# Nanobody mutants against a Bacillus inaquosorum C1q domain-containing protein

Target, the C1q domain-containing protein from Bacillus inaquosorum (possibly a single domain of it): MAANAASGVLFQNEQFDLANEYNPDTSTFSPRTAGVYSLNAAVEFQANANVDFNLEVVFLVNQDVVGGNNETQAGNLPAVVAITEILQLNAKDTVTVAMRSTAAGTIQETTRTRFAAARVPSLTS

Starting nanobody, numbered sequentially along the chain: DVQLQESGGGSVQAGGSLTLSCTASGLNVNRYDMGWYRQAPGKERELIATIFIGGSTYYKDSVQGRFIITRDNTGDNTKSTVTLQMNRLKPEDTAVYYCNTYDFATEKETWGQGTRVTVSS

A model of the two together, with the target as the first chain:
């Protein structure tokens, strides 16, 4: 990936998807039922050059940024940024994960690069 | 498309202060990080400060504690003004300073024209 340029993070290997709410081809979560959802993601990134960098990871809900985190990392080490949100979502809302790095590099497809969503019980389901 | 207007550059003695301002318009304020870069003659442009959508900040080590970035989203959420307060300026801070926006939804950067800061010893 180029410096200061990054797009949606792809999470293409599903572990489970009991309600068929995740499209691995687009790495998009779209709930089938309105409710309160726990959203979790992490991205591991390695810069190409030995330069310090900042890695920002965010959730996009219907293309707006909702929540996020960033870390500054020494250039010879990978960065792992994890994000968690609890959000009320409508059916067919779209949830994706995006990142931005100040240095060129690669997203590492390890167990530290992952996405999960779960519906939490709610009185207004 | 996003339009950027920068102001506040100029000349100052070492130890002095300057405030840079950048107004972004034509944007949805919920989608944009904003920041400041600088480029000294013969050097690469470097990121010096970012204010993230949620209000947290990043600073390059060389400016941490001396520079303060703040953001004010005004009006109907279509304008954002970012201010860089630069304190205890040093000759090595001499550069052209650029305002930058990044839109996560379209993955586009927008750059200002730059404003020159000169710090004399």
């Amino acid at each position: 990936m180029a410096a200061n340029a990054a797009s949606g993070v792809l999470f293409q290997n599903e572990q489970f998807d009991l309600a068929n709410e995740y499209n691995p081809d687009t790495s998009t979560f779209s709930p089938r039922t309105a409710g309160v959802y726990s959203l979790n993601a992490a991205v591991e990134f390695q810069a190409n050059a030995n330069v310090d960098f900042n890695l920002e990871v965010v959730f996009l809900v219907n293309q707006d940024v909702v929540g996020g985190n960033n870390e500054t990392q020494a250039g010879n080490l990978p960065a792992v940024v994890a994000i968690t949100e609890i959000l009320q979502l409508n059916a067919k809302d779209t949830v994706t994960v995006a990142m931005r790095s100040t240095a060129a590099g690669t997203i590492q497809e390890t167990t530290r690069t992952r996405f999960a969503a779960a519906r939490v019980p709610s009185l207004t389901s | 498309d996003v339009q950027l207007q920068e102001s506040g550059g100029g000349s100052v003695q070492a130890g002095g202060s300057l405030t840079l301002s950048c107004t972004a318009s034509g944007l949805n304020v919920n989608r944009y990080d904003m920041g400041w870069y600088r480029q000294a003659p013969g050097k690469e442009r470097e990121l010096i400060a970012t204010i993230f959508i949620g209000g947290s900040t990043y600073y390059k080590d060389s400016v941490q504690g001396r520079f303060i970035i703040t953001r004010d989203n005004t009006g109907d959420n279509t304008k954002s003004t970012v201010t860089l307060q630069m304190n205890r300026l040093k000759p090595e801070d001499t550069a052209v300073y650029y305002c930058n926006t990044y839109d996560f939804a379209t993955e586009k950067e927008t750059w200002g024209q730059g404003t020159r800061v000169t710090v004399s010893s």

All structures and effects on binding described here are computer predictions, not laboratory measurements.

1. Asp33→Asn/Tyr58→Phe/Phe104→Leu/Glu109→Asp is predicted to diminish binding relative to the starting design, which remains the parent. In the parent, Asp33 and Glu109 form salt bridges with target Arg100, Tyr58 rests on target Asn54, and Phe104 lies across target Glu56, Val58, Val65, Met99 and Arg100. The mutant cannot be placed reliably on the target. Losing the charge at 33 or the ring at 104 may contribute, but the four changes cannot be separated.

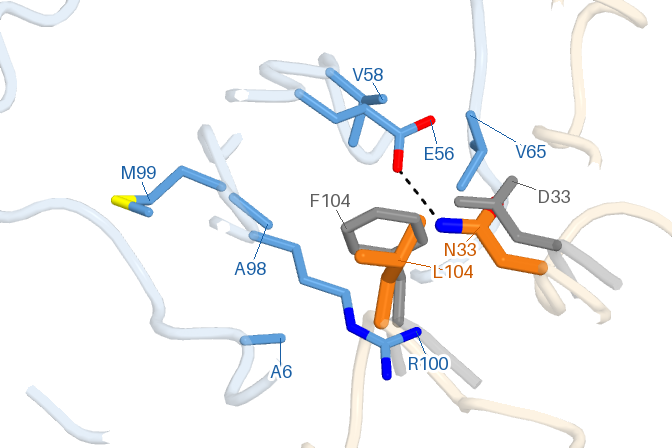
Phe104→Leu and Asp33→Asn, with old side chains in gray, new ones in orange and target residues, including Glu56, Val58, Val65 and Arg100, in blue. Here and below, any dashes link polar atoms that lie close in one sampled model; some don't hold up in repeat predictions, and the text doesn't count them.

2. Tyr102→Ile, in CDR3, is predicted to boost binding greatly, and this mutant becomes the parent. Tyrosine hydrogen-bonds to the backbone of target Ala6 and leans on target Arg100, whereas isoleucine packs against both. Elsewhere, binder Asn28 gains a hydrogen bond to target Asp64, binder Arg31 reaches target Gln63 and Asp64, and binder Glu109 loses its salt bridge. A compact, branched hydrophobic side chain probably fits here better than a ring.

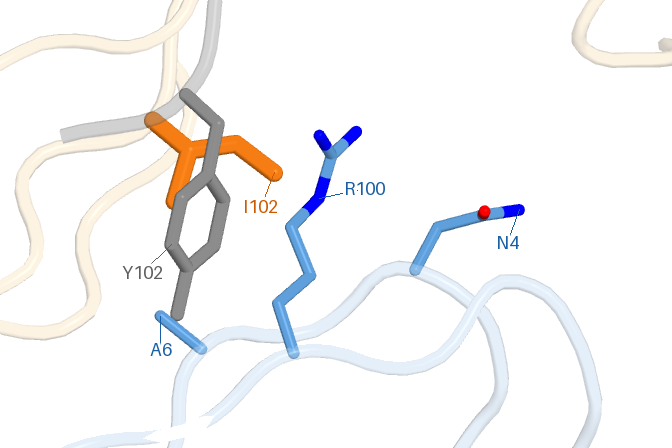
Tyr102→Ile beside target Asn4, Ala6 and Arg100.

3. With Glu107→Tyr, in CDR3, predicted binding is essentially unchanged, and the parent is kept. Both residues touch target Ala6 and Ser7 and hydrogen-bond to the backbone of Gly8. The ring adds packing against Gly8, while binder Arg31 loses its contacts and binder Phe104 loses one with target Leu60. The negative charge at 107 appears dispensable.

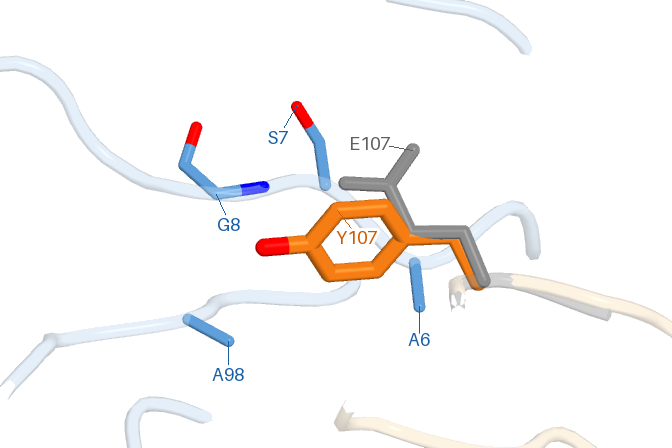
Glu107→Tyr with target Ala6, Ser7, Gly8 and Ala98.

4. The modelled interface deteriorates with Phe52→Leu/Tyr58→Met/Ile102→Leu/Phe104→Arg. The parent's Phe104 covers a broad, largely nonpolar target patch made of Ala6, Glu56, Val58, Leu60, Val65, Ala98, Met99 and Arg100. Arginine forms a salt bridge with Glu56 but otherwise touches only Val65. In CDR2, Leu52 keeps target Glu56 and gives up Asn54 and Asn70, while binder Met58 and Leu102 retain their predecessors' partners. Lost coverage at 104 is a plausible cause, though this mutant does not isolate it.

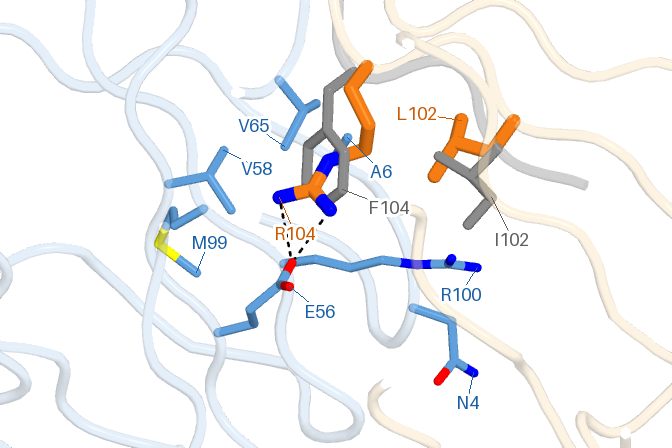
Phe104→Arg and Ile102→Leu among target residues including Ala6, Glu56, Val65 and Arg100.

5. Asp33→Tyr, in CDR1, sharply reduces predicted binding. Aspartate forms a salt bridge with target Arg100, despite lying near the similarly charged target Glu56. Tyrosine still touches Arg100 and hydrogen-bonds to it, but a neutral partner seems a poor substitute for the charge pair. The contacts of binder Arg31 with target Asp64 and binder Phe104 with target Leu60 also disappear.

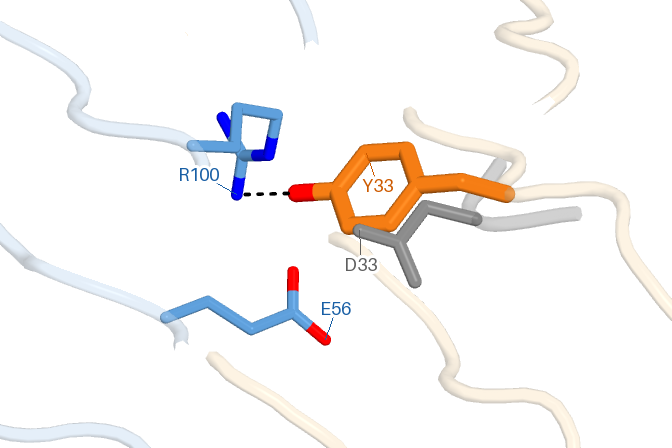
Asp33→Tyr near target Glu56 and Arg100.

6. Predicted binding is reduced by Glu109→Arg, in CDR3. Glutamate only grazes target Asn4, whereas arginine lies against it and hydrogen-bonds to its backbone. Meanwhile, binder Arg31 and Phe104 again lose target Asp64 and Leu60, respectively. Those losses, or a positive charge in the neighbourhood of target Arg100, may outweigh the new bond.

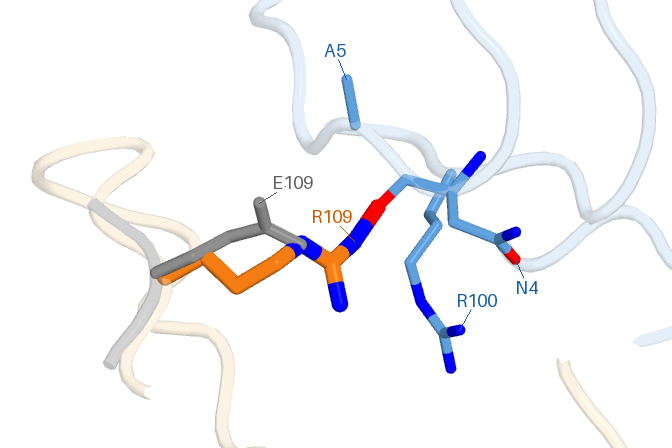
Glu109→Arg with target Asn4, Ala5 and Arg100.

7. Arg31→Thr/Tyr58→Phe/Ile102→Leu/Asp103→Tyr is predicted to diminish binding. Where Arg31 packs against target Gln63 and Asp64, threonine only skims Asp64 and Val65. Binder Phe58 adds target Phe53 to its partners, Leu102 keeps those of isoleucine, and position 103 stays peripheral. Binder Asn28 loses its hydrogen bond and binder Phe104 parts from target Leu60. The contacts do not single out a responsible change.

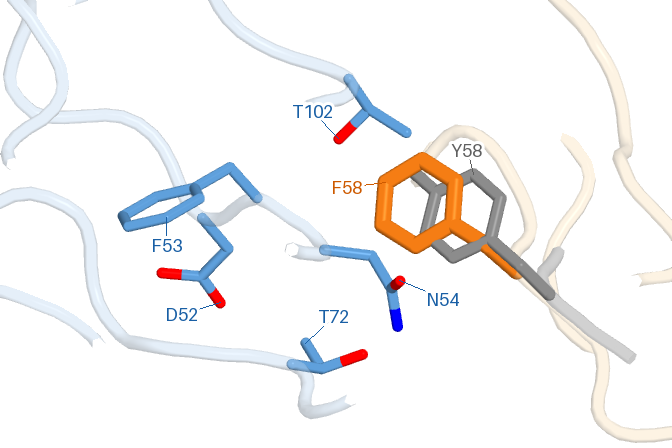
Tyr58→Phe among target residues including Phe53, Asn54 and Thr102.

8. Glu107→Gln leaves predicted binding about the same and is not carried forward. Glutamine stays against target Ala6 and Ser7 but lacks the hydrogen bond to the Gly8 backbone. Together with the tyrosine mutant, this suggests that neither the charge nor that bond contributes much.

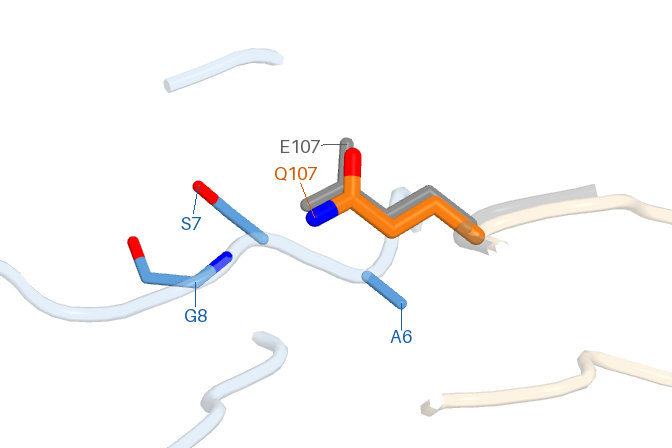
Glu107→Gln alongside target Ala6, Ser7 and Gly8.

9. Asn30→Gly, in CDR1, makes no appreciable difference to predicted binding, so the parent stays. Asparagine shares a main-chain hydrogen bond with target Val65, while glycine has no lasting contact. Binder Asn28 loses its bond too, and binder Arg31 leaves target Gln63 but gains a salt bridge with Asp64. This stretch of the loop seems able to trade contacts at little cost.

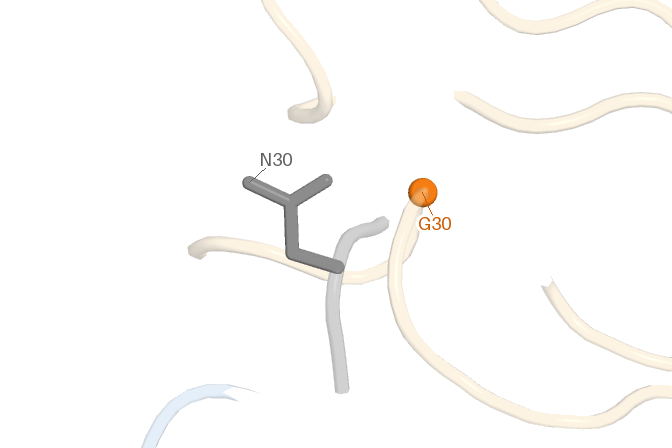
Asn30→Gly, with the old binder superimposed on the new pose and no target residue near enough to draw.

10. With Ile102→Phe, the modelled interface deteriorates. Phenylalanine touches target Ala6 and Arg100 just as isoleucine does, and the salt bridge from binder Glu109 returns. However, binder Asn28, Arg31 and Phe104 lose target Asp64, Gln63 and Leu60, respectively. The pattern resembles that of the original tyrosine, suggesting that a ring at 102 seats the surrounding loops less favorably.

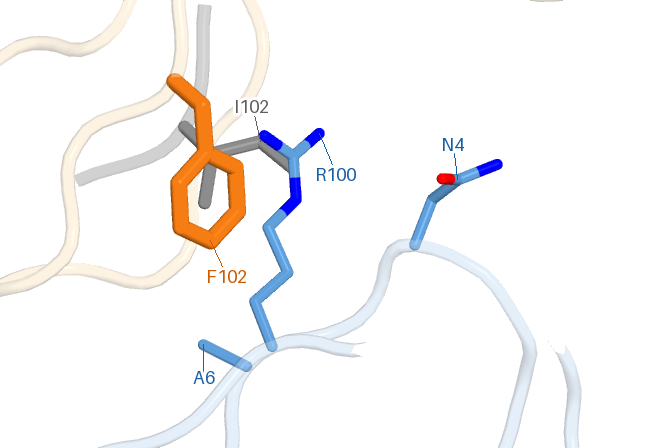
Ile102→Phe beside target Asn4, Ala6 and Arg100.

11. Predicted binding is roughly unchanged by Arg31→Tyr, and the parent is retained. Arginine's contacts with target Gln63 and Asp64 vanish, tyrosine finds no consistent partner, and binder Asn28 loses its hydrogen bond. These CDR1 contacts therefore appear to matter little, so their loss is a weak explanation for the outcomes of other mutants.

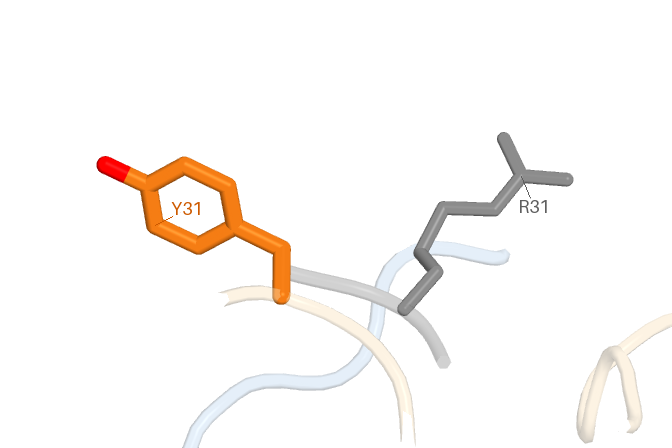
Arg31→Tyr, with the old binder overlaid on the new pose and no target residue close enough to show.

12. Arg31→Glu/Asp33→Gly/Ile102→Arg/Phe104→Ala is predicted to diminish binding severely. No dependable bound arrangement emerges, so the new contacts are unknown. Judging from the parent, the changes remove the salt bridge to target Arg100, strip away the broad packing at 104, and bring like charges toward target Asp64 and Arg100. Any of these could contribute.

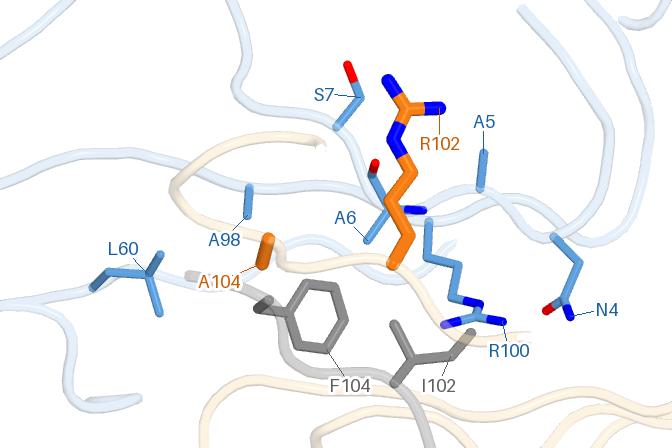
Phe104→Ala and Ile102→Arg with target residues including Ala6, Leu60, Ala98 and Arg100.

13. Ala105→Leu, in CDR3, reduces predicted binding. Both side chains touch target Gln63, and the only contact lost is between binder Arg31 and target Asp64. The contacts do not explain the result well, although there may be little room for a larger residue.

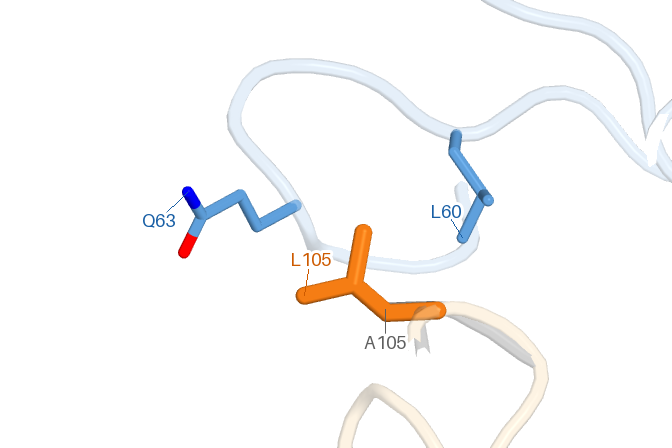
Ala105→Leu near target Leu60 and Gln63.

14. The modelled interface improves with Phe52→Asn, in CDR2, and this mutant becomes the parent. Phenylalanine spans target Asn54, Glu56 and Asn70, whereas asparagine touches only Glu56. Binder Tyr58 now reaches target Phe53 and hydrogen-bonds to the backbone of target Asp52. Binder Arg31 trades its contact with target Gln63 for a salt bridge to Asp64, binder Asn28 loses its bond, and binder Phe104 leaves target Leu60. A small polar residue may suit this polar surface and let the rest of CDR2 settle closer.

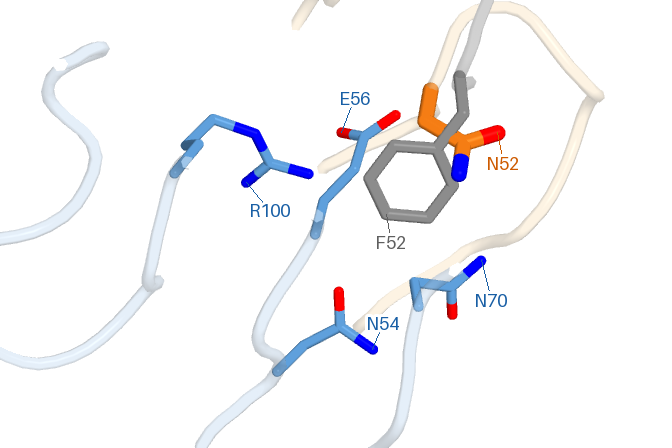
Phe52→Asn with target Asn54, Glu56, Asn70 and Arg100.

15. Arg31→Thr/Tyr32→Ser/Gly54→Arg/Phe104→Tyr is predicted to boost binding, and all four changes pass into the parent. Tyr104 preserves the packing of phenylalanine and adds a hydrogen bond to target Arg100. Binder Arg54 bonds to the backbone of target Gly68, where glycine has no regular partner, and binder Asn52 gains a hydrogen bond to target Glu56. Thr31 gives up the salt bridge but rests against target Asp64 and Val65, while position 32 stays off the interface. Adding hydrogen bonds while keeping the ring may explain the gain, but no single change can be credited.

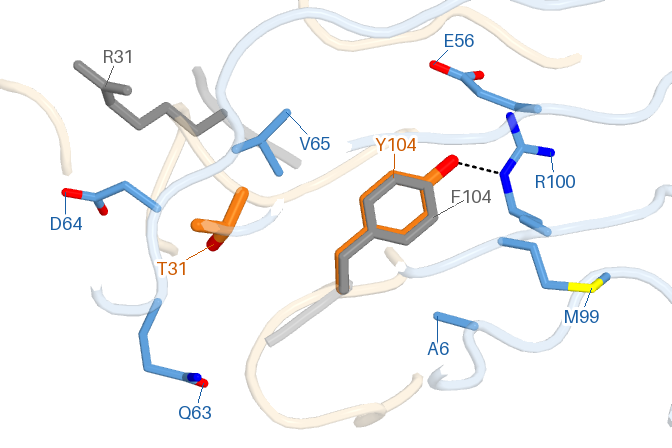
Phe104→Tyr and Arg31→Thr among target residues including Glu56, Asp64, Val65 and Arg100.

16. With Ala105→Glu, predicted binding is reduced. Glutamate touches target Gln63 as alanine does, so the contacts offer no explanation. Since both a nonpolar and a charged replacement fare worse, small size is probably what suits this position.

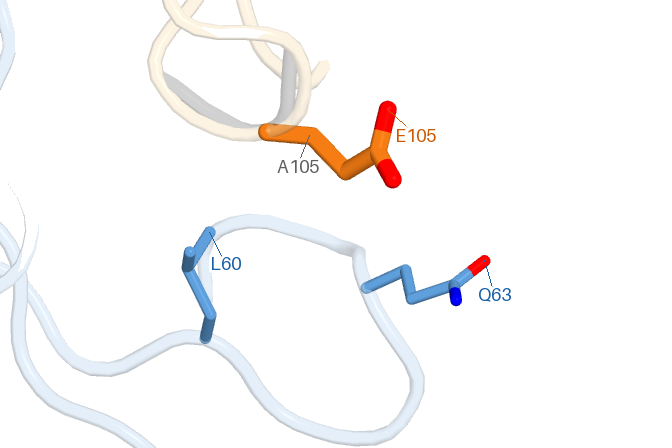
Ala105→Glu near target Leu60 and Gln63.

17. The modelled interface deteriorates drastically with Tyr104→Lys. The parent's ring covers the target patch around Val58, Val65 and Met99 and hydrogen-bonds to Arg100, whereas the mutant's position on the target is uncertain. A flexible, positive side chain probably cannot replace that flat surface, and it may also be repelled by Arg100.

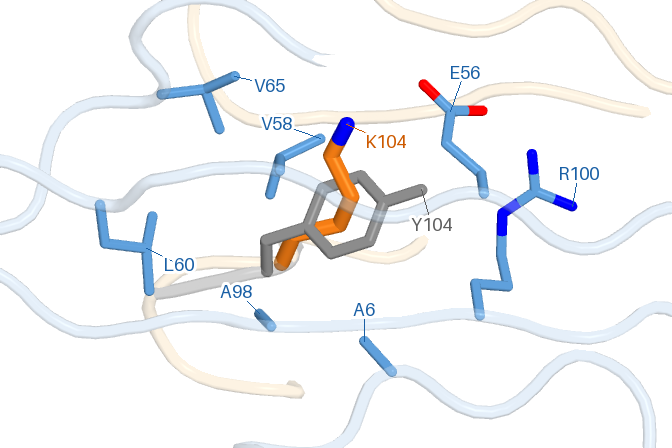
Tyr104→Lys, with the mutant superimposed on the parent's pose, among target residues including Glu56, Val58, Val65 and Arg100.

18. Ser56→Met, in CDR2, is predicted to diminish binding greatly. Serine hydrogen-bonds to target Asn70, which methionine merely brushes. The loss of the hydroxyl, perhaps together with the added bulk, is the likely cause.

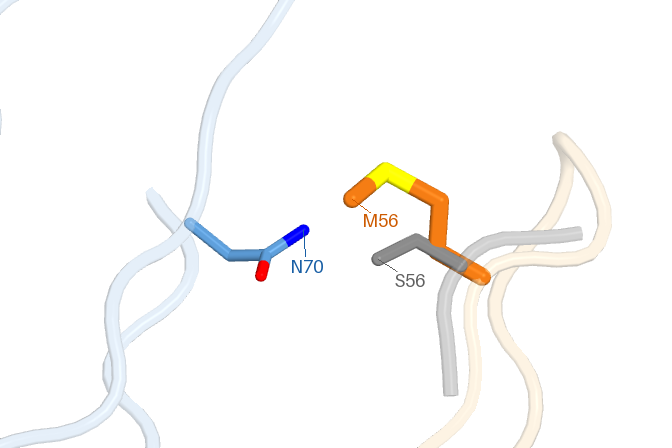
Ser56→Met beside target Asn70.

The best design overall is mutant 15, which carries Arg31→Thr/Tyr32→Ser/Phe52→Asn/Gly54→Arg/Tyr102→Ile/Phe104→Tyr. Its predicted binding is greatly improved over the starting nanobody, and its interface is modelled with confidence.

Final sequence: DVQLQESGGGSVQAGGSLTLSCTASGLNVNTSDMGWYRQAPGKERELIATINIRGSTYYKDSVQGRFIITRDNTGDNTKSTVTLQMNRLKPEDTAVYYCNTIDYATEKETWGQGTRVTVSS

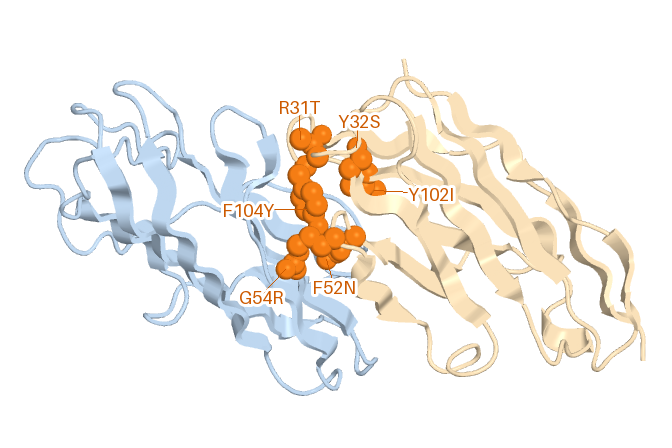
The whole final complex, with the target in pale blue, the binder in pale orange and side chains that differ from the start as orange spheres.

Against this target, the predictions favor a binder that surrounds target Arg100 and covers the neighbouring nonpolar patch at Val58, Val65 and Met99. Three binder positions appear to carry this core: an aromatic ring at 104, a compact isoleucine at 102, and an aspartate at 33 for the salt bridge. In CDR2, they favor small polar residues, with Asn52 facing target Glu56 and Ser56 facing target Asn70. Binder Tyr58 and Arg54 add hydrogen bonds to the target backbone, though neither is tested alone. Alanine is preferred at binder position 105, while 30, 31 and 107 tolerate the single changes tried.

On the binder, the predictions argue against a ring at 102, a positive or nonaromatic residue at 104, loss of the charge at 33, larger side chains at 56 or 105, and arginine at 109.